The target, a DUF4911 domain-containing protein from Thermanaerosceptrum fracticalcis, presents a chemically mixed site, where helix and strand place leucines and isoleucines among lysines and glutamates. An antibody must cover the oily side chains without stranding the charged ones away from water or a partner.

Target sequence: MRLSAYHGKNTLSTIRPENREEALVKIKTKPEHINFIIKILETHSHLTIPVQLDPQEGYVGLHTPKDRLQELLIILENIPRPLEIINKINK

Starting antibody Fv: VH: QVQLQESGPGLVKPSQTLSLTCTVSGGSISDDDYLWSWIRQPPGKGLEWIGVISFEGSTFYSPSLKSRVSISWDTSKNQFSLKLSSVTPADTAVYYCARSGLIDDERVFDYWGQGTMVTVSS VL: QSALTQPPSVSGTPGQSVTISCAGANNENNEFDGVSWYQQLPGTAPKLMIYKDSNRPSGIPDRFSGSKSGNTASLTISGLQAEDEADYYCASRDGLLRTVFGTGTKLTVL

Here is the predicted structure of the unmutated complex.
Amino acid sequence: MRLSAYHGKNTLSTIRPENREEALVKIKTKPEHINFIIKILETHSHLTIPVQLDPQEGYVGLHTPKDRLQELLIILENIPRPLEIINKINK
Amino acid sequence: QVQLQESGPGLVKPSQTLSLTCTVSGGSISDDDYLWSWIRQPPGKGLEWIGVISFEGSTFYSPSLKSRVSISWDTSKNQFSLKLSSVTPADTAVYYCARSGLIDDERVFDYWGQGTMVTVSS
Amino acid sequence: QSALTQPPSVSGTPGQSVTISCAGANNENNEFDGVSWYQQLPGTAPKLMIYKDSNRPSGIPDRFSGSKSGNTASLTISGLQAEDEADYYCASRDGLLRTVFGTGTKLTVL
């Protein structure tokens, strides 16, 4: 399942009966690593859409469907830059 | 006030599966801020991290044990559990469950159970 | 998997200082790769003493101090007391959600 924007009643999908709940996963890294990490995550747009929250302090938000969180965590585990998961939900 | 308590058989025969449960009180196991780990210590030896389960049931294991270990939880009972298959006497240890939380963006083990001794012997 | 290397034992007399080393610690000054230290009194579960190389959680006396230089972290106990006799473990991250412990040091007082 990929992370995608759903725009309500304007969608032409007639056979997608289920909605996916989203989470916003907050991570922290060094500011100098943000561009590298975002570049990696952009190759996985089916899992997450990154947004910068406070780039001077190294905070990045990751929008992801809740049922894809395990896959996202595996990707984050393999990024060759230090990072920490700070908050796994809400905005 | 968070408390963790291990429970399970104290004696397991070789080749069987070791099964332990950690009961958490004073807090919710599904709280997104915390991770839940198993750690063991053979008699007279050091601490060995076994693995962790996160708030969505995601698990990560020590590479040396990964082929034999399974960690799961039952959030309705506020419990998480360890299964270690094909045990040998080398798996004899005190088994701890522990919570890890963030202090100043650093993950640390801030609450531990009392530990339970499991002996693997025929 | 590799453990952080600690001396198997150290000893000191009451009132003096002892230092326990932890080799193999990451030498980057990185908030996420900090070293923590745990005290394990005989027959008890470990207790957090130091995190982020040098910080003390609330309730830990300031005679326990930590530092890191290069690839080596250190725990220093000043004003040594008999009740400090315990096993001490350093710990560090070994991945995003993984932890590695040091080999452990037995501290003997007197």

Nothing here is measured in a laboratory: every structure and outcome is computed. Numbering is sequential along each chain. Antibody residues carry VH or VL, and unprefixed residues belong to the target. Each design is compared with the reference, the best so far, and its changes are carried forward only if it ranks better.

The first design is VH L102→K/D105→F, in CDR-H3. Both original residues rest on I86, and the aspartate forms a salt bridge with K28. Computed binding goes down, and no reliable pose emerges. Losing the ion pair or putting a charge beside I86 could each be responsible.

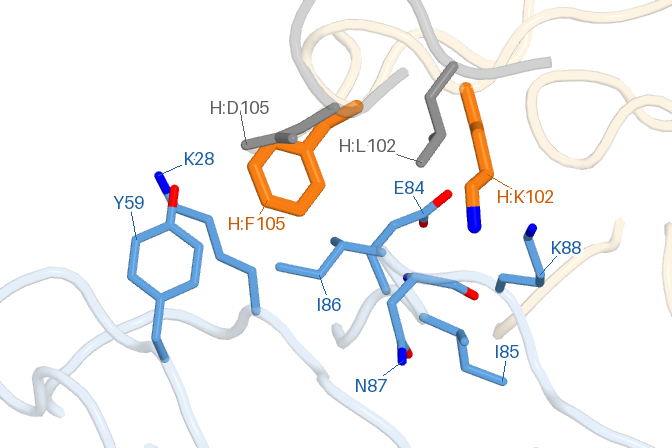
VH L102→K/D105→F near K28, E84 and I86, with old side chains gray, new ones orange and target residues blue. Each close-up shows one of several predicted models, with close polar atoms joined by dashes; the text counts only contacts that most of the models share.

VL G95→N adds a side chain to a CDR-L3 position that only grazes E77. The design ranks worse, with no dependable pose. The loop may need glycine's small size or backbone freedom.

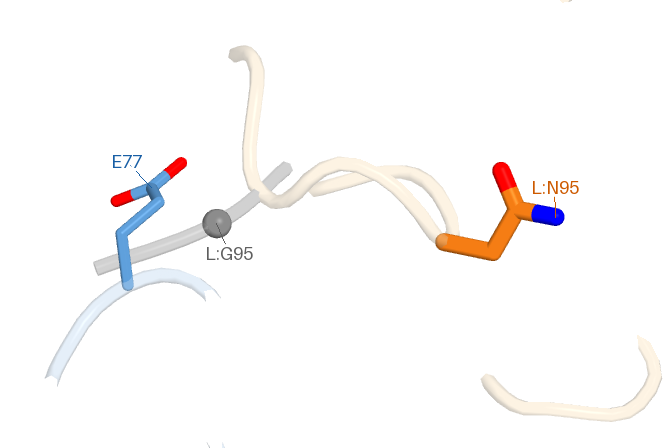
VL G95→N laid onto the reference pose, beside E77.

In VH F55→L/VL L96→H, the CDR-H2 phenylalanine starts against L69, and the CDR-L3 leucine against L76, E77, L83 and I85. The pair scores above the reference and replaces it. VH L55 meets L73 and K88, while VL H96 hydrogen-bonds to the backbone of L76, I79, R81 and L83. Satisfying those backbone groups may help, though neither change is isolated.

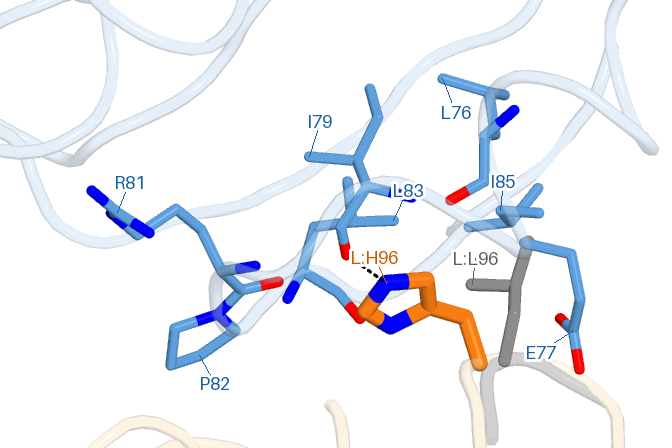
VL L96→H among L76, E77, I79, R81 and L83.

VH F60→Y/R107→S alters a ring lying on L73, I74 and E77, and an arginine that pairs with E84 and hydrogen-bonds to the I85 backbone. Computed binding falls sharply, and the pose becomes uncertain. Serine can supply neither arginine's reach nor its charge, although the added hydroxyl may also contribute.

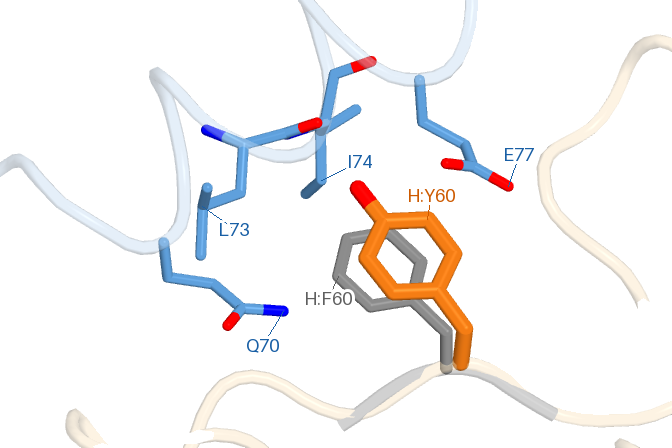
VH F60→Y laid onto the reference pose, near L73, I74 and E77.

Next comes VH L102→M/VL R98→F. The leucine touches E84 and I86, and the arginine forms a salt bridge with E77. This combination is computed to be unfavorable, without a trustworthy pose. Placing an aromatic ring where a charge partner stood is one plausible cost.

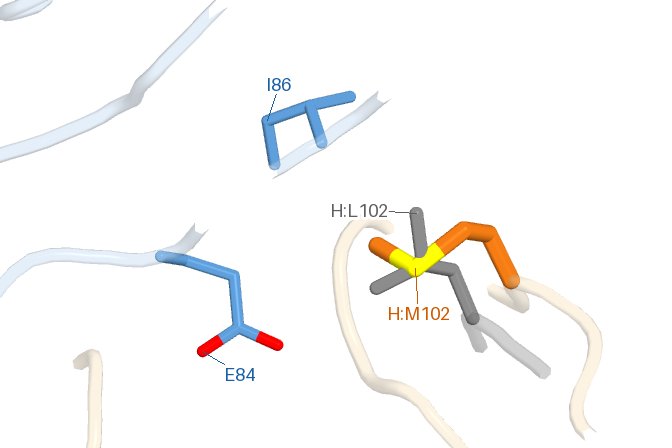
VH L102→M beside E84 and I86.

VH S54→L changes a CDR-H2 serine with no steady target contact. Computed binding goes up, making this the reference. The leucine reaches L73 and I85, and VH Y34 and VH L55 gain backbone hydrogen bonds with N87, while a few other contacts lapse. Covering hydrophobic surface across both helix and strand probably explains the gain.

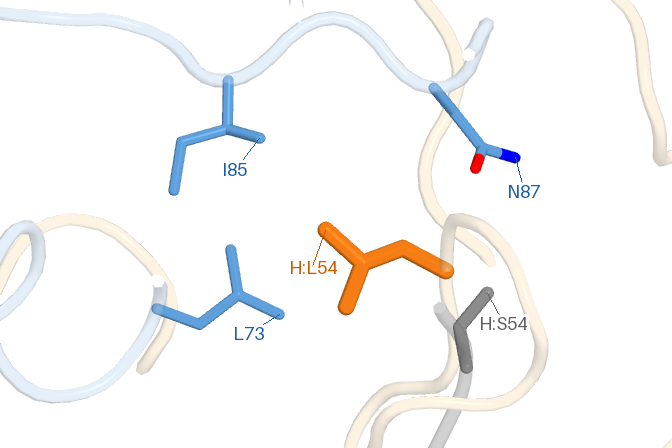
VH S54→L with L73, I85 and N87.

With VH S58→R/VL R98→Y, the serine initially brushes L69, Q70 and L73, and the arginine has a backbone hydrogen bond with E77. The design scores far below the reference and yields no reliable pose. Either bulky replacement might crowd the helix.

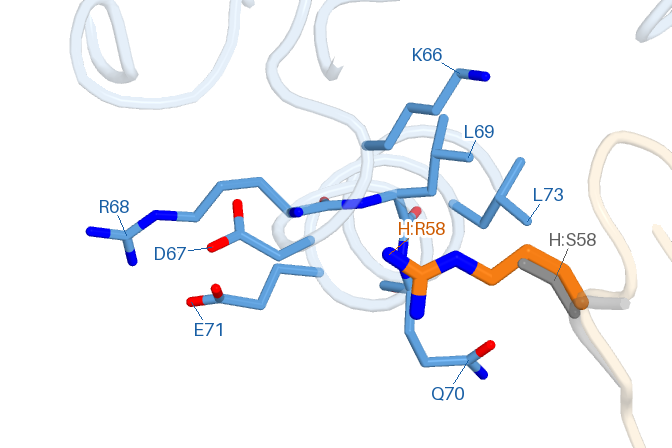
VH S58→R laid onto the reference pose, near L69, Q70 and L73.

VH L55→G removes a side chain that now contacts V25, L73, N87 and I89. The result ranks far worse. Glycine keeps the backbone hydrogen bond with N87 but loses all the packing, suggesting that side-chain bulk is what counts here.

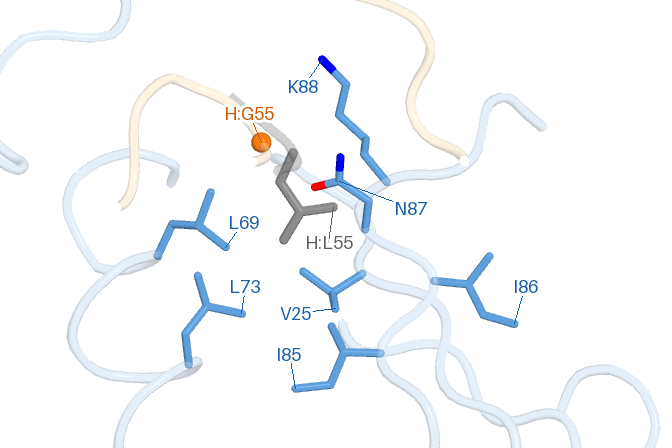
VH L55→G near V25, L73 and N87.

VH L54→A/VL E31→P shortens the leucine on L73 and I85 and replaces a CDR-L1 glutamate that has no regular contact. Computed binding drops steeply. Alanine no longer reaches the target, while proline settles against P80, R81 and P82. The lost packing is a likely cause, given leucine's earlier benefit, but proline could also strain its loop.

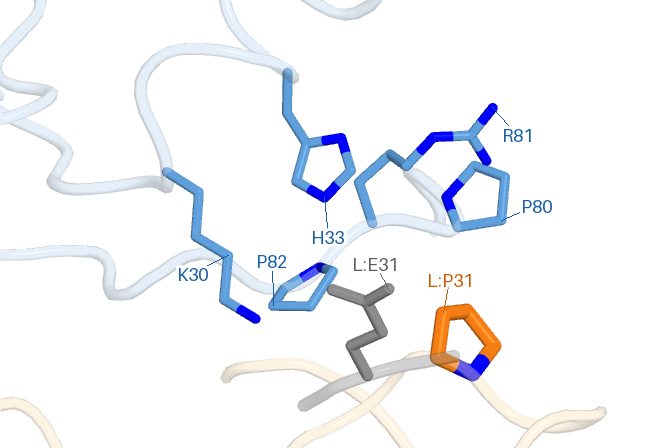
VL E31→P beside P80, R81 and P82.

VL H96→P exchanges the histidine that hydrogen-bonds to the backbone from L76 to L83. The change is computed to be favorable and enters the reference. Proline packs against L76, E77, L83 and I85, as the original leucine did. Histidine's hydrogen bonds thus appear dispensable, and a compact ring may fill the hollow while stiffening the loop.

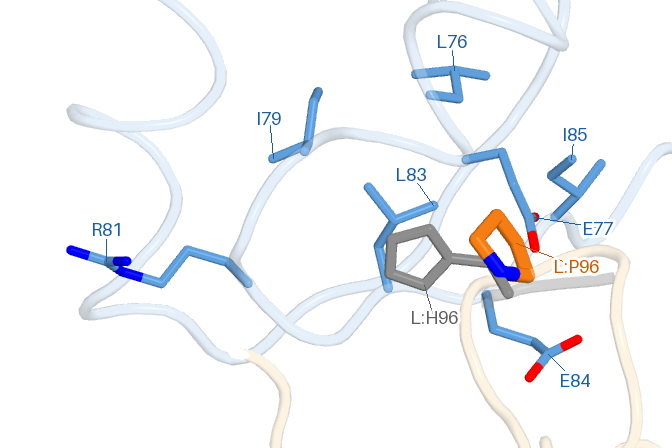
VL H96→P among L76, E77, L83 and I85.

VH E56→A/VL R93→I replaces two charged residues. The glutamate pairs with K66 and touches L69, and the arginine pairs with E84. The design ranks far worse, its pose unresolved. Removing two salt bridges probably costs the antibody its anchoring, though their shares cannot be separated.

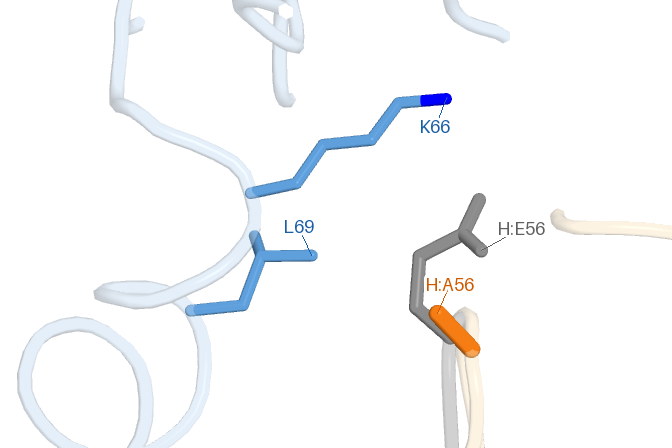
VH E56→A laid onto the reference pose, beside K66 and L69.

VH S58→V enlarges a serine resting against Q70. It scores below the reference, even though valine touches L69 and L73 as well as Q70. The added contacts do not explain the loss; perhaps a small polar group suits this spot better.

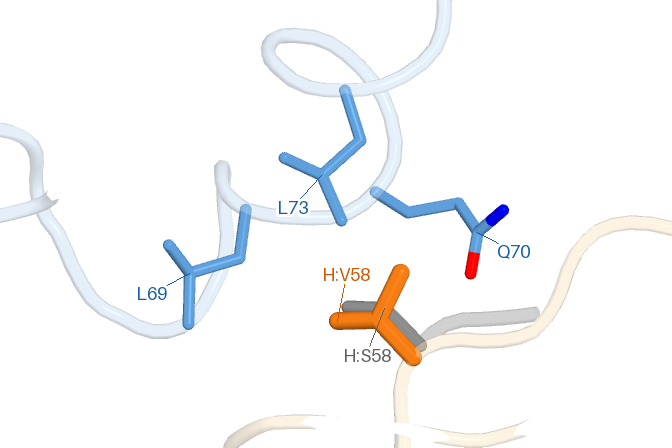
VH S58→V with L69, Q70 and L73.

VH D32→Y/VL G95→Y puts tyrosines at two lightly engaged positions, the CDR-H1 aspartate near N87 and K88 and the glycine near E77. Computed binding goes down heavily. VH Y32 makes a backbone hydrogen bond with N87 and VL Y95 leans on E77, but VH R107 and VL R98 lose hydrogen bonds with I86 and E77, respectively. The rings may displace neighboring contacts.

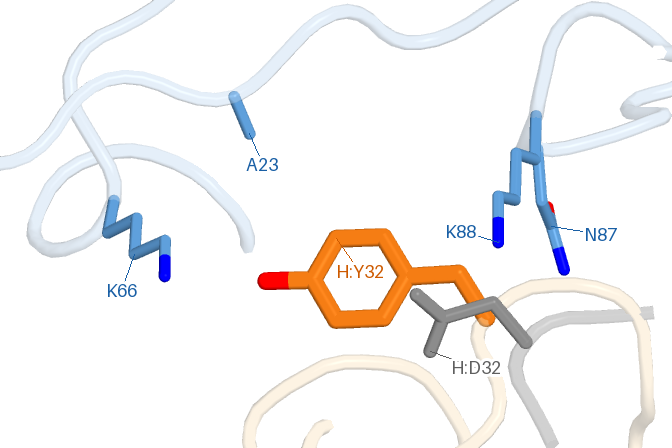
VH D32→Y near N87 and K88.

VL R93→K/G95→Y changes the arginine paired with E84 and the glycine skirting E77. This design ranks far worse. Lysine preserves the salt bridge and tyrosine packs on E77, while VL L97 leaves L73. Every replacement of this glycine so far accompanies a loss, which casts suspicion on the tyrosine without clearing the lysine.

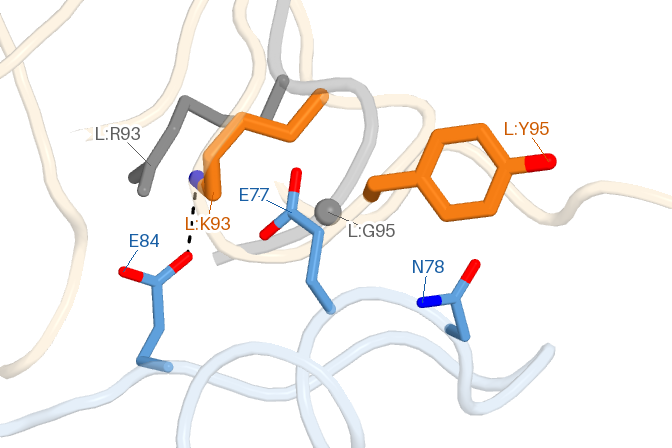
VL R93→K/G95→Y beside E77, N78 and E84.

In VH T59→H/VL P96→Y, the threonine has a backbone hydrogen bond with Q70, and the proline sits among L76, E77, L83 and I85. The pair is computed to be strongly unfavorable, with no credible pose. Tyrosine may overfill the hollow, although the histidine's role is unknown.

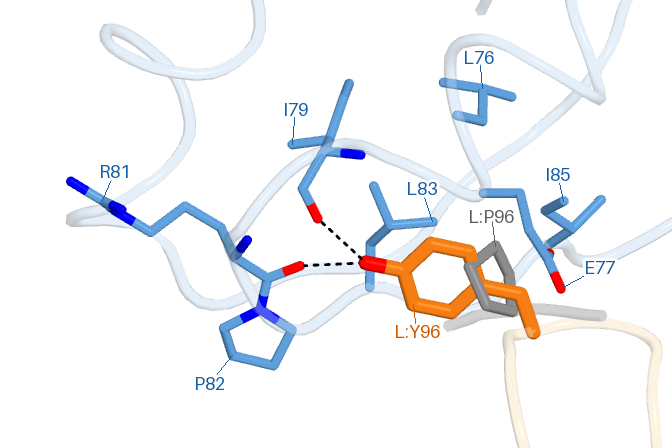
VL P96→Y among L76, E77, L83 and I85.

VL R93→N alters only the arginine bridging to E84. It scores far below the reference. Asparagine scarcely reaches E84, and VH R107 loses its hydrogen bonds to the I85 and I86 backbone. A long, positive side chain here seems to support both the ion pair and the neighboring heavy-chain contacts.

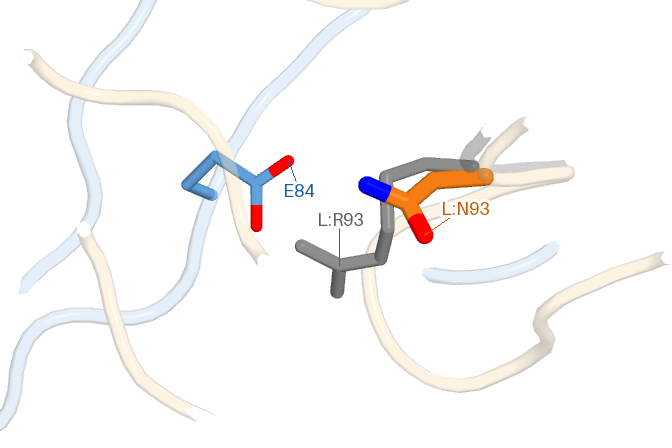
VL R93→N beside E84.

VH L55→F/VL D94→L restores phenylalanine where leucine now touches L69 and L73, and replaces an aspartate at the fringe of E77. Computed binding rises, and both changes are kept. The ring spans V25, L69, L73, I85, N87 and K88, whereas VL L94 remains marginal. Broader packing is the likelier explanation, though it is not isolated. The ring covers much more than it did at the start, perhaps because its surroundings have changed.

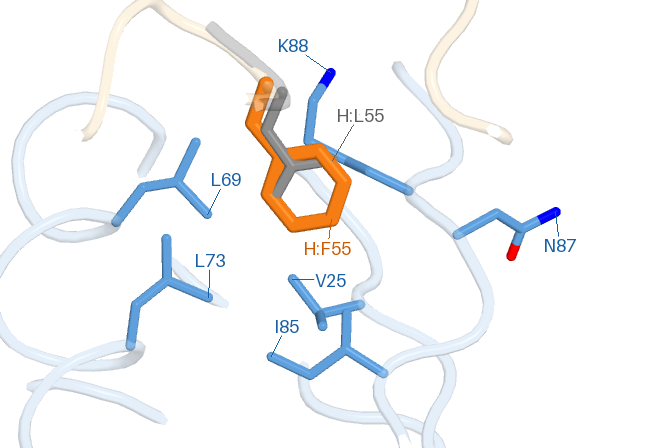
VH L55→F among V25, L69, L73, I85, N87 and K88.

VH L35→M/VL L94→E changes a CDR-H1 leucine lacking steady contact and the leucine just brushing E77. The design ranks better and becomes the reference. Methionine reaches I85, VL F32 gains contact with E84, and VL E94 stays peripheral. Methionine's longer, flexible chain may extend the hydrophobic cover, but the glutamate could contribute too.

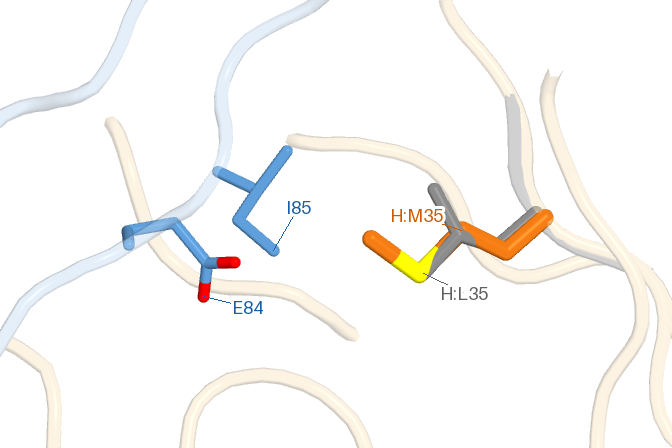
VH L35→M beside E84 and I85.

This design is the best overall. It ranks far better than the start and has a confidently predicted interface, with net changes of VH L35→M/S54→L and VL D94→E/L96→P.

Final antibody Fv: VH: QVQLQESGPGLVKPSQTLSLTCTVSGGSISDDDYMWSWIRQPPGKGLEWIGVILFEGSTFYSPSLKSRVSISWDTSKNQFSLKLSSVTPADTAVYYCARSGLIDDERVFDYWGQGTMVTVSS VL: QSALTQPPSVSGTPGQSVTISCAGANNENNEFDGVSWYQQLPGTAPKLMIYKDSNRPSGIPDRFSGSKSGNTASLTISGLQAEDEADYYCASREGPLRTVFGTGTKLTVL

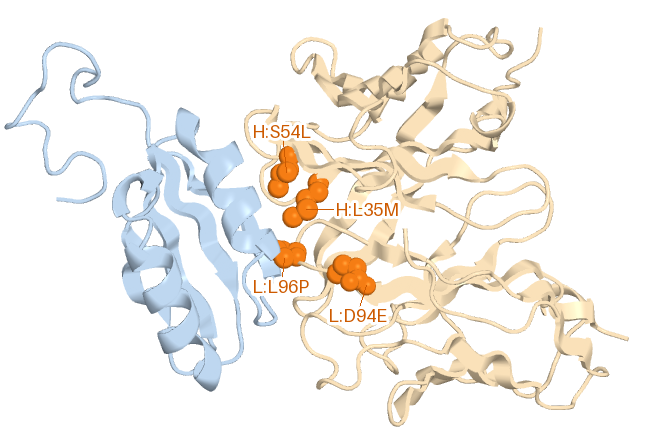
The final complex, with the target pale blue, the antibody pale orange and side chains differing from the start as orange spheres.

The predictions favor a well-filled hydrophobic center on this target. VH L54 covers L73, VH F55 spreads from V25 and L69 to the strand around I85, and VH M35 adds contact with I85. The hollow beside L76 and L83 suits compact proline at VL position 96, while VL F32 lies across K28 to K30 and P82 to E84.

Around that center, the predictions favor complementary charges. E84 is held by VL R93 and VH R107, with the clearest evidence for the former. K28 pairs with VH D105, K66 with VH E56, and K88 with VH D32 and VH E56, though these acidic residues are changed only alongside others.

They disfavor stripping the hydrophobic side chains from VH positions 54 and 55, neutralizing the charged partners, and enlarging VH S58 or VL G95. Extra contacts alone are no guide: in these models, added bulk pays where it covers leucine and isoleucine without crowding the small residues nearby.